Interviewer: How does a small protein grip a mostly helical surface where greasy side chains lie among histidines and charged groups? That is the problem posed by this site on a putative nucleic-acid-binding protein from Gammaproteobacteria.

The target sequence is: MIAIDTNVLVRLLVSDNHAQSKASHMLFAAEDIFIPDTVLLETEWVLRAAFELSPADICTALRRVCGLSNVTVSDGQRVAQVIDWHEMGFDFADAFHLALGKEKNSLKTFDVDFIKKAKKYTDLRVEQP

The starting minibinder is: QTRREELRENVELFLYRMDMAEESGGIVGRRWYAPAQIYLEVLKGLYGKKNAEEMVEAVLAER

Backbone model:
Amino acid sequence: MIAIDTNVLVRLLVSDNHAQSKASHMLFAAEDIFIPDTVLLETEWVLRAAFELSPADICTALRRVCGLSNVTVSDGQRVAQVIDWHEMGFDFADAFHLALGKEKNSLKTFDVDFIKKAKKYTDLRVEQP
Amino acid sequence: QTRREELRENVELFLYRMDMAEESGGIVGRRWYAPAQIYLEVLKGLYGKKNAEEMVEAVLAER
């Protein structure tokens, strides 16, 4: 099993560099792949900011990559929850914060929109300090 | 390079990956096939579903 970085995953999904895209696809065909949470986080940002993919298209792509038979993530249920919350309208990083902190007493933030969304869509305690 | 020329190059790359899937078969064939399908879906998001599908048909017709 090997870990990948953000550029390897991005070049699986898009091909602004054909040689790197071919290498990424060859790697996914040949190896068992681990995708770190930080790579998922950065990949969402790249697809949104550099390629202007919609949240729905990003969520579909990430779900399908994480569902590949030779792909492992840190926690499959947690990653699925992060993607679901992002599709509901949480920023992807906020969805990760929420998923990683949900078993704690509360999550503290200065982000009023995050607090509002968490109150509207979840039973989790997200509050100002 | 135009946006249509970019789409064509990316569709040719998609079809190359599908060729690798068909030639390999078994576990390796599936490991080529599934990411190729994901790549096609991303192309539809980037260029529009109809544009991507029509380009696939156009490139296949030229073979």
């Amino acid at each position: 099993m090997i870990a990948i970085d953000t550029n390897v995953l991005v070049r699986l999904l898009v091909s602004d560099n054909h040689a790197q895209s071919k290498a990424s696809h060859m790697l996914f065909a040949a190896e068992d792949i681990f995708i770190p949470d930080t790579v998922l986080l950065e990949t969402e940002w790249v697809l949104r900011a550099a390629f202007e993919l919609s949240p729905a298209d990003i969520c579909t792509a990430l779900r399908r990559v994480c569902g590949l038979s030779n792909v492992t993530v840190s926690d499959g249920q947690r990653v699925a929850q992060v993607i679901d919350w992002h599709e509901m309208g949480f920023d992807f990083a906020d969805a990760f914060h929420l998923a990683l902190g949900k078993e704690k007493n509360s999550l503290k933030t200065f982000d009023v929109d995050f607090i509002k969304k968490a109150k509207k869509y979840t039973d989790l305690r997200v509050e100002q300090p | 390079q135009t946006r249509r020329e970019e789409l064509r190059e990316n569709v040719e790359l998609f079809l190359y990956r599908m060729d690798m899937a068909e030639e390999s078969g078994g576990i390796v064939g599936r490991r080529w096939y599934a990411p190729a399908q994901i790549y096609l879906e991303v192309l539809k998001g980037l260029y529009g579903k109809k544009n991507a599908e029509e380009m696939v048909e156009a490139v296949l017709a030229e073979r």

Designer: Two binder helices face the site, and each trial changes the parent, the best design so far. All structures and effects here come from computational prediction, with no experimental confirmation.

Interviewer: In the binder's first helix, Leu13 rests against target Lys22. In its second, Tyr39 covers target Leu13, Val14 and Ser15, and Leu46 meets target Phe51 and Leu53. Would Leu13Ser, Tyr39Leu and Leu46Arg be a predicted upgrade for binding?

Designer: No, a large downgrade, with no reliable bound pose. Lost nonpolar coverage may be responsible, though no single change can be blamed.

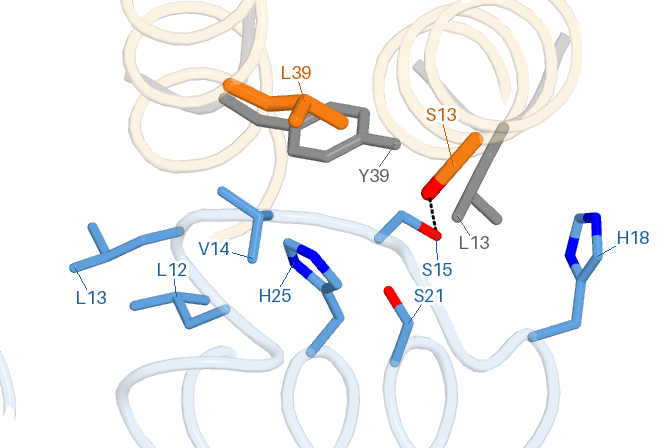
Tyr39Leu and Leu13Ser near target Leu13, Val14 and His18, with old side chains gray, new ones orange and target residues blue. Here and below, any dashes link polar atoms that lie close in one sampled model; the text goes by what most predictions agree on, which may be fewer bonds.

Interviewer: Asn10 grazes target Ser15 and His18, while Arg17 hydrogen-bonds to target Ser21 and His25. Do Asn10Asp, Arg17Lys and Leu46Tyr improve predicted binding, or are they a liability?

Designer: Neither; they're about neutral, and the parent stays. Asp10 hydrogen-bonds to target His18, Lys17 keeps a bond to Ser21 and lies against His25, and Tyr46 retains Phe51 but loses Leu53. With other contacts shifting too, gains and losses may cancel.

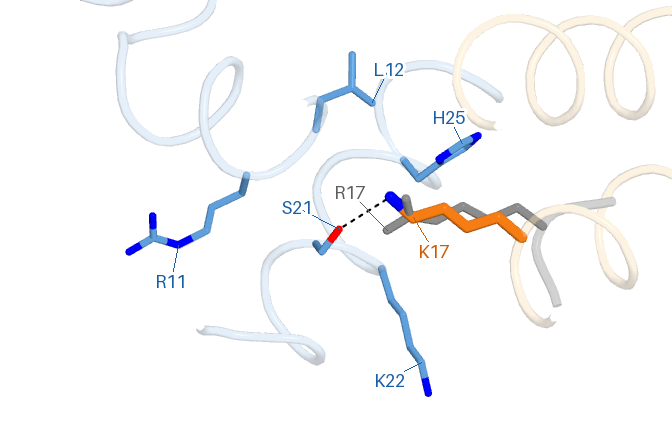
Arg17Lys beside target Ser21, Lys22 and His25.

Interviewer: On the second helix, Arg31 forms a salt bridge with target Asp32 and touches Ala29 and Asn70. Ile38 nestles against target Arg64, Val65 and Leu68, and Glu41 brushes Arg64. What's the predicted binding outcome of Arg31Met, Ile38Val and Glu41Gln?

Designer: A large reduction, leaving the placement uncertain. Two charges disappear and a packing side chain shrinks, and any of these could matter.

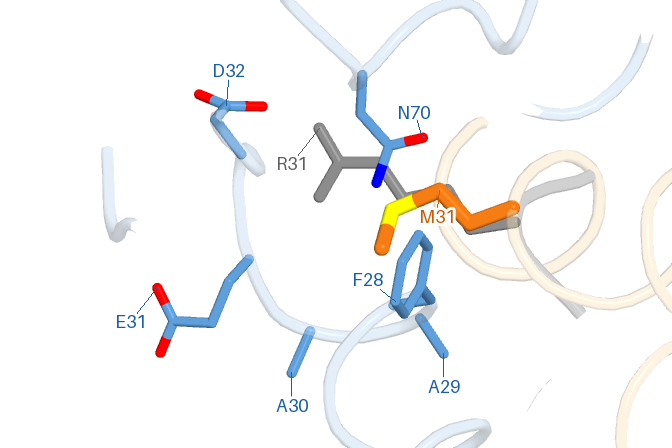
Arg31Met on the parent's pose, near target Ala29, Asp32 and Asn70.

Interviewer: Would Glu41Arg alone, at that light contact with target Arg64, be a predicted gain or loss?

Designer: A large loss, with no convincing complex. Putting a positive charge beside Arg64 probably turns attraction into repulsion, which can act without close packing.

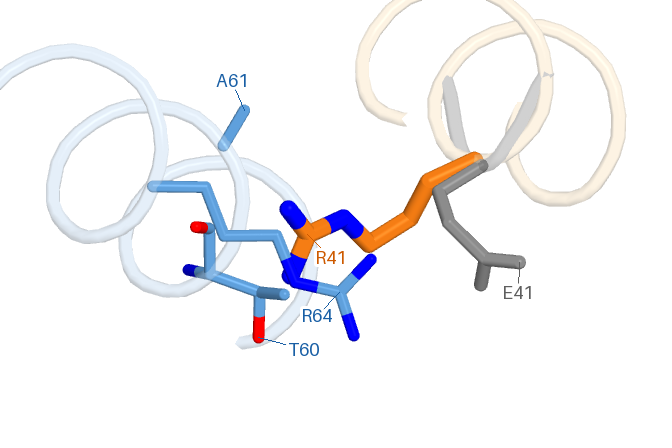
Glu41Arg on the parent's pose, near target Ala61 and Arg64.

Interviewer: Ala34 just reaches target Leu68. Suppose someone swapped in Ala34Leu, with Tyr39Phe and Leu46Asp at the two packing positions. Would that be a predicted upgrade?

Designer: No, a steep downgrade, and the binder finds no dependable position. Aspartate is a poor chemical match for target Phe51 and Leu53, and Leu34 might crowd the interface, but their effects aren't separated.

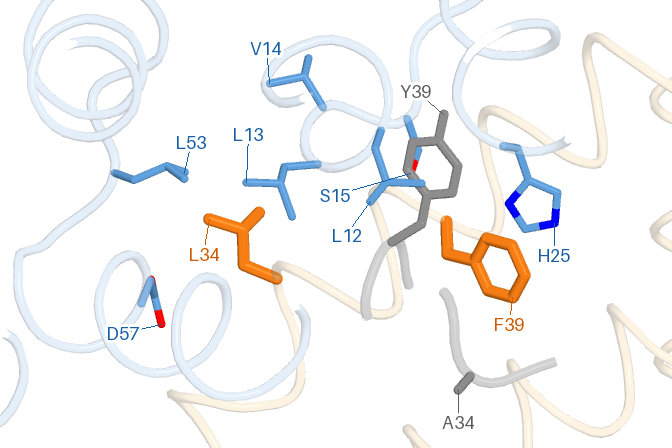
Tyr39Phe and Ala34Leu, with target Leu13, Val14 and Ser15.

Interviewer: Glu9, on the first helix, hydrogen-bonds to target His18. Pro35, on the second, sits against target Leu12 and Leu68. Do Glu9Lys, Pro35Asp and Tyr39Phe help predicted binding, or are they a liability?

Designer: They're a serious liability, giving no trustworthy pose. Burying aspartate between leucines could be costly, as could reversing the charge at position 9.

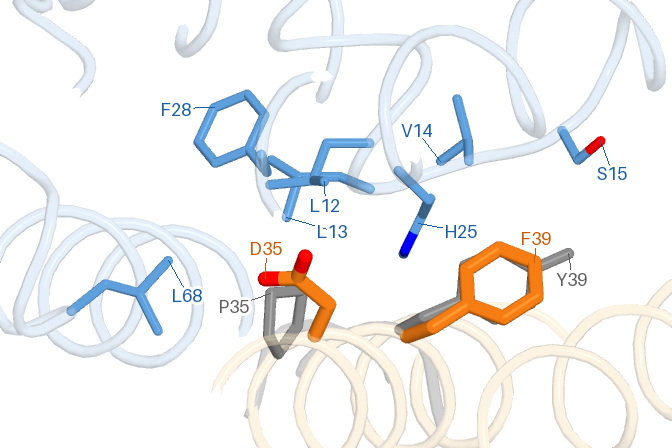
Tyr39Phe and Pro35Asp on the parent's pose, near target Leu12, Leu13 and Leu68.

Interviewer: Ala36 skims target His25. What's the predicted outcome of Ala36Glu, with Glu9Asp and Leu13Trp facing target His18 and Lys22?

Designer: A sharp reduction, with no settled arrangement. Two side chains grow and one shortens, so crowding or lost reach is plausible.

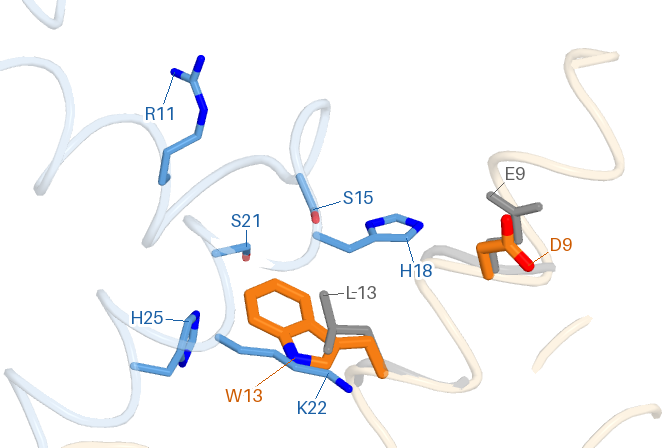
Leu13Trp and Glu9Asp on the parent's pose, near target His18 and Lys22.

Interviewer: Would Ile38Met, against target Arg64, Val65 and Leu68, be a gain or a loss for predicted binding?

Designer: A heavy loss, and the pose becomes unreliable. Methionine is also nonpolar, so shape probably matters: a flexible, unbranched chain may not fill the space as isoleucine does.

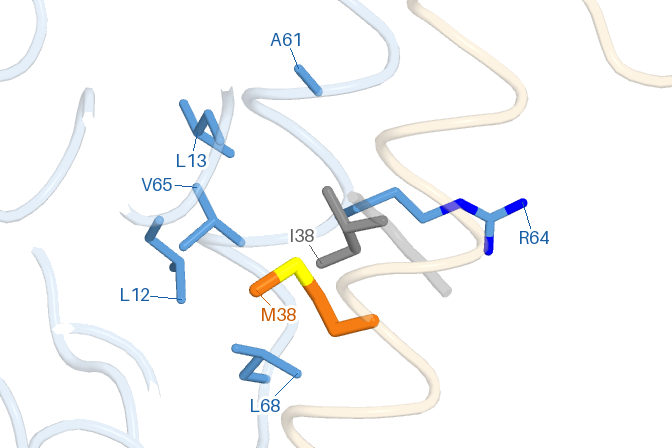
Ile38Met among target Arg64, Val65 and Leu68.

Interviewer: Suppose someone swapped in Arg31Ala, at the salt bridge to target Asp32. Is an upgrade expected?

Designer: No, a major downgrade, without a credible bound structure. This isolates Arg31, and suggests that its charge, its reach along target Ala29 and Asn70, or both help anchor the binder.

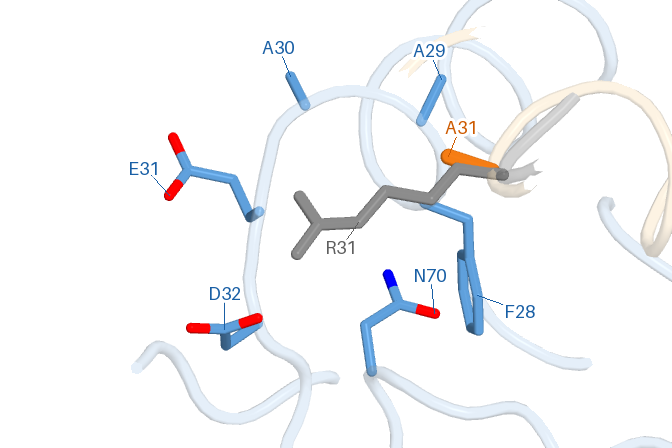
Arg31Ala on the parent's pose, near target Ala29, Asp32 and Asn70.

Interviewer: Do Asn10Gly, Arg31Tyr and Tyr39Ala, at the light His18 contact, the salt bridge and the Val14 patch on the target, improve predicted binding or hurt it?

Designer: They hurt it badly, and no clear pose emerges. Tyrosine cannot supply arginine's charge, alanine covers little surface, and glycine may loosen the first helix.

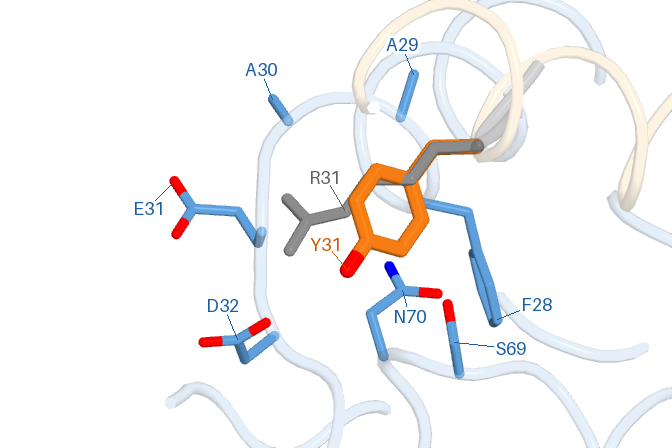
Arg31Tyr on the parent's pose, near target Ala29, Asp32 and Asn70.

Interviewer: What's the predicted outcome of Tyr39Phe alone, over target Leu13, Val14 and Ser15?

Designer: An improvement, and it is carried into the new parent. Phe39 keeps all three contacts, while Arg17 adds packing against target Ser21. The ring probably does the work here, and dropping the hydroxyl may spare the cost of burying a polar group. The earlier losses that included this change likely came from its companions.

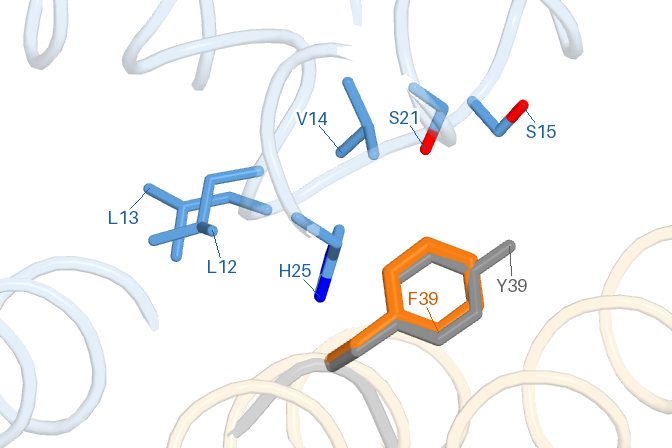
Tyr39Phe against target Leu13, Val14 and Ser15.

Interviewer: Would Arg31Glu, Ala34Ile and Pro35Lys, along the stretch facing target Asp32, Leu68 and Leu12, be a predicted gain or loss?

Designer: A large loss, with the placement in doubt. Glutamate would be expected to repel Asp32, and lysine brings charge to a greasy patch, though neither is isolated.

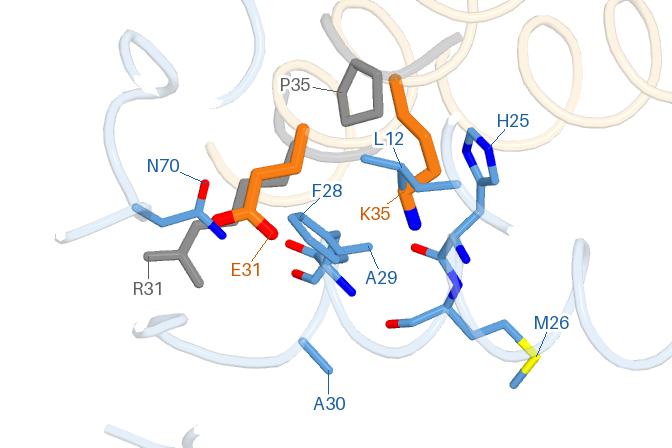
Pro35Lys and Arg31Glu on the parent's pose, near target Leu12 and Ala29.

Interviewer: Binder Leu13 now touches target His18 as well as Lys22. Suppose someone swapped in Leu13Met, plus Arg31Val at the salt bridge and Phe39Met over target Val14. A predicted upgrade?

Designer: No, a severe downgrade, lacking a dependable pose. Losing Arg31 could be enough, so this says little about either methionine.

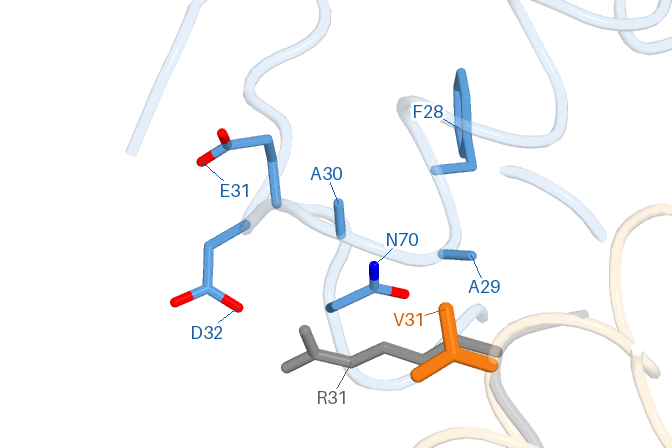
Arg31Val on the parent's pose, near target Ala29, Asp32 and Asn70.

Interviewer: Does Pro35Ala, against target Leu12 and Leu68, improve predicted binding, or is it a liability?

Designer: It's a large liability. Ala35 only grazes Leu12 and loses Leu68. Arg31 gains a hydrogen bond to the backbone of target Ala29, while Glu9 loses its bond to His18. Alanine usually suits helices better, but proline's ring seems to fill this spot, and may also shape the helix usefully.

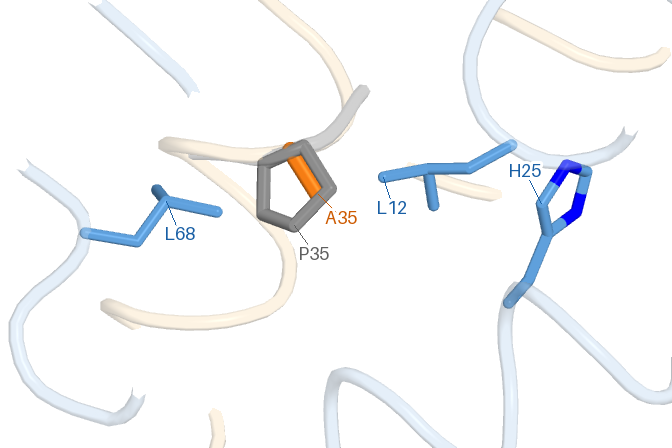
Pro35Ala beside target Leu12, His25 and Leu68.

Interviewer: What's the predicted outcome of Phe39Lys, Glu41Arg and Leu46Ala, facing target Val14, Arg64 and Phe51 respectively?

Designer: A large reduction, with no believable complex. Glu41Arg was already damaging alone, and giving up two hydrophobic side chains is unlikely to compensate.

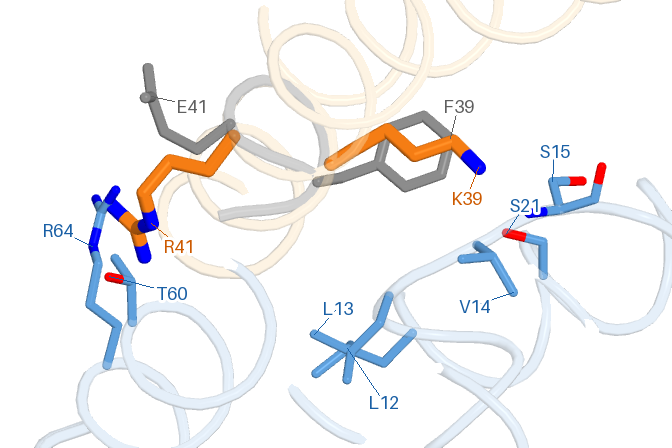
Phe39Lys and Glu41Arg on the parent's pose, near target Leu13, Val14 and Arg64.

Interviewer: With Phe39 next door, would Ile38Met at the target's Val65 and Leu68 patch be a predicted gain or loss?

Designer: A large loss again, with no firm pose. The apparent preference for isoleucine's shape holds in both parents.

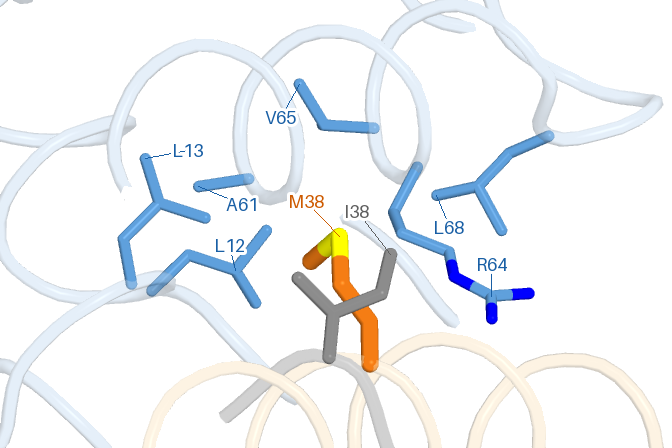
Ile38Met among target Arg64, Val65 and Leu68.

Interviewer: Suppose someone swapped in Asn10Asp and Leu13Asn near target His18, and Arg31His opposite Asp32. Would the prediction be an upgrade?

Designer: No, a deep downgrade, and the binder's position is unresolved. Histidine is shorter than arginine and mostly uncharged, so it probably cannot keep the salt bridge. Asn13 may also weaken packing.

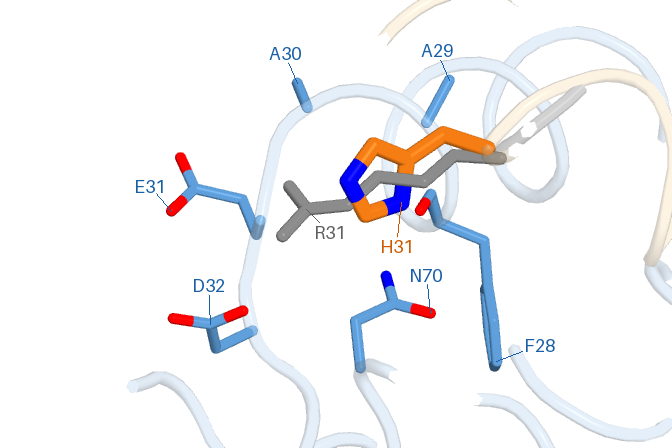
Arg31His on the parent's pose, near target Ala29, Asp32 and Asn70.

Interviewer: Trp32, on the second helix, lies across target His25, Met26 and Ala29. Does Trp32Asn improve predicted binding, or is it a liability?

Designer: It's a major liability, leaving no reliable pose. A small polar amide probably cannot cover that stretch of target helix as an aromatic ring does.

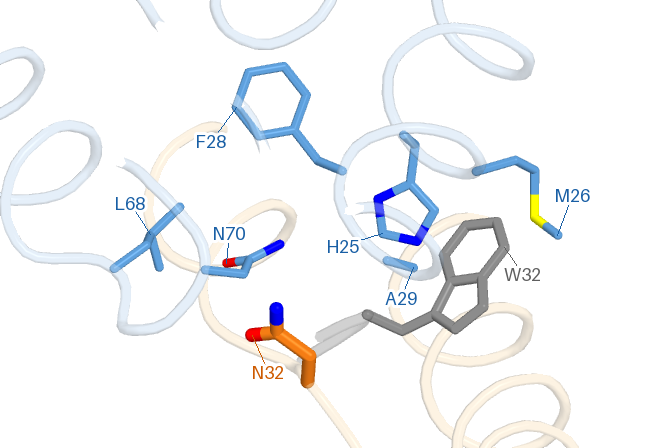
Trp32Asn near target His25, Met26 and Ala29.

Interviewer: Arg17 bonds to and packs against target Ser21 and His25, Val28 on the second helix brushes Ala29, and Trp32 spans His25 to Ala29. What's the predicted outcome of Arg17Phe, Val28Thr and Trp32Tyr?

Designer: An improvement, and all three are kept. Phe17 lies against target Ser21, Lys22 and His25, Tyr32 preserves tryptophan's three partners, and Thr28 still only brushes Ala29. Arg17's hydrogen bonds are gone, as is Glu9's to His18. Aromatic packing around His25 may outweigh them, but the credit can't be divided.

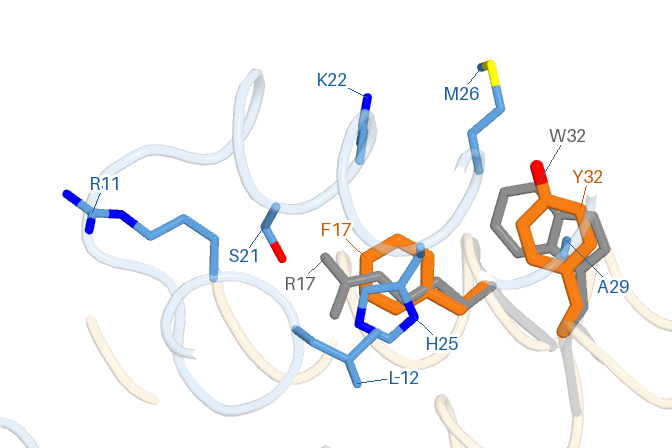
Arg17Phe and Trp32Tyr around target Ser21, Lys22, His25 and Met26.

Interviewer: Which design comes out best overall?

Designer: That one, carrying Arg17Phe, Val28Thr, Trp32Tyr and Tyr39Phe. It is predicted to bind far better than the start, with a confidently modelled interface.

Its sequence is: QTRREELRENVELFLYFMDMAEESGGITGRRYYAPAQIFLEVLKGLYGKKNAEEMVEAVLAER

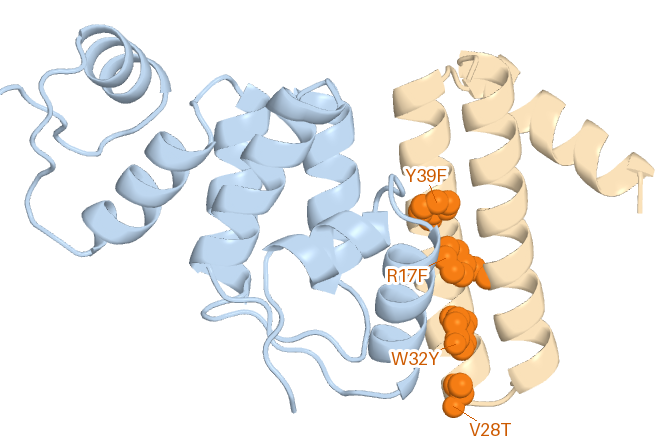
The whole final complex, with the target pale blue, the binder pale orange and side chains that differ from the start as orange spheres.

Interviewer: So what does this target want from a binder?

Designer: The predictions favor a closely fitted nonpolar face with charges matched at its edges. On the second helix, that means Pro35 against target Leu12 and Leu68, branched Ile38 against Val65 and Leu68, and phenylalanine at 39 over Leu13, Val14 and Ser15. Binder Val42 and Leu46 extend this face toward target Leu53 and Phe51, though neither was tested alone.

Around target His25, the favored design has aromatic rings at binder positions 17 and 32, while binder Leu13 and Tyr16 pack against target Lys22. The predictions also favor keeping Arg31 opposite target Asp32, and Glu41 near target Arg64.

They argue against removing Arg31, placing a positive charge at 41, shrinking Pro35 to alanine, trading Ile38 for methionine, or putting a small polar residue at 32.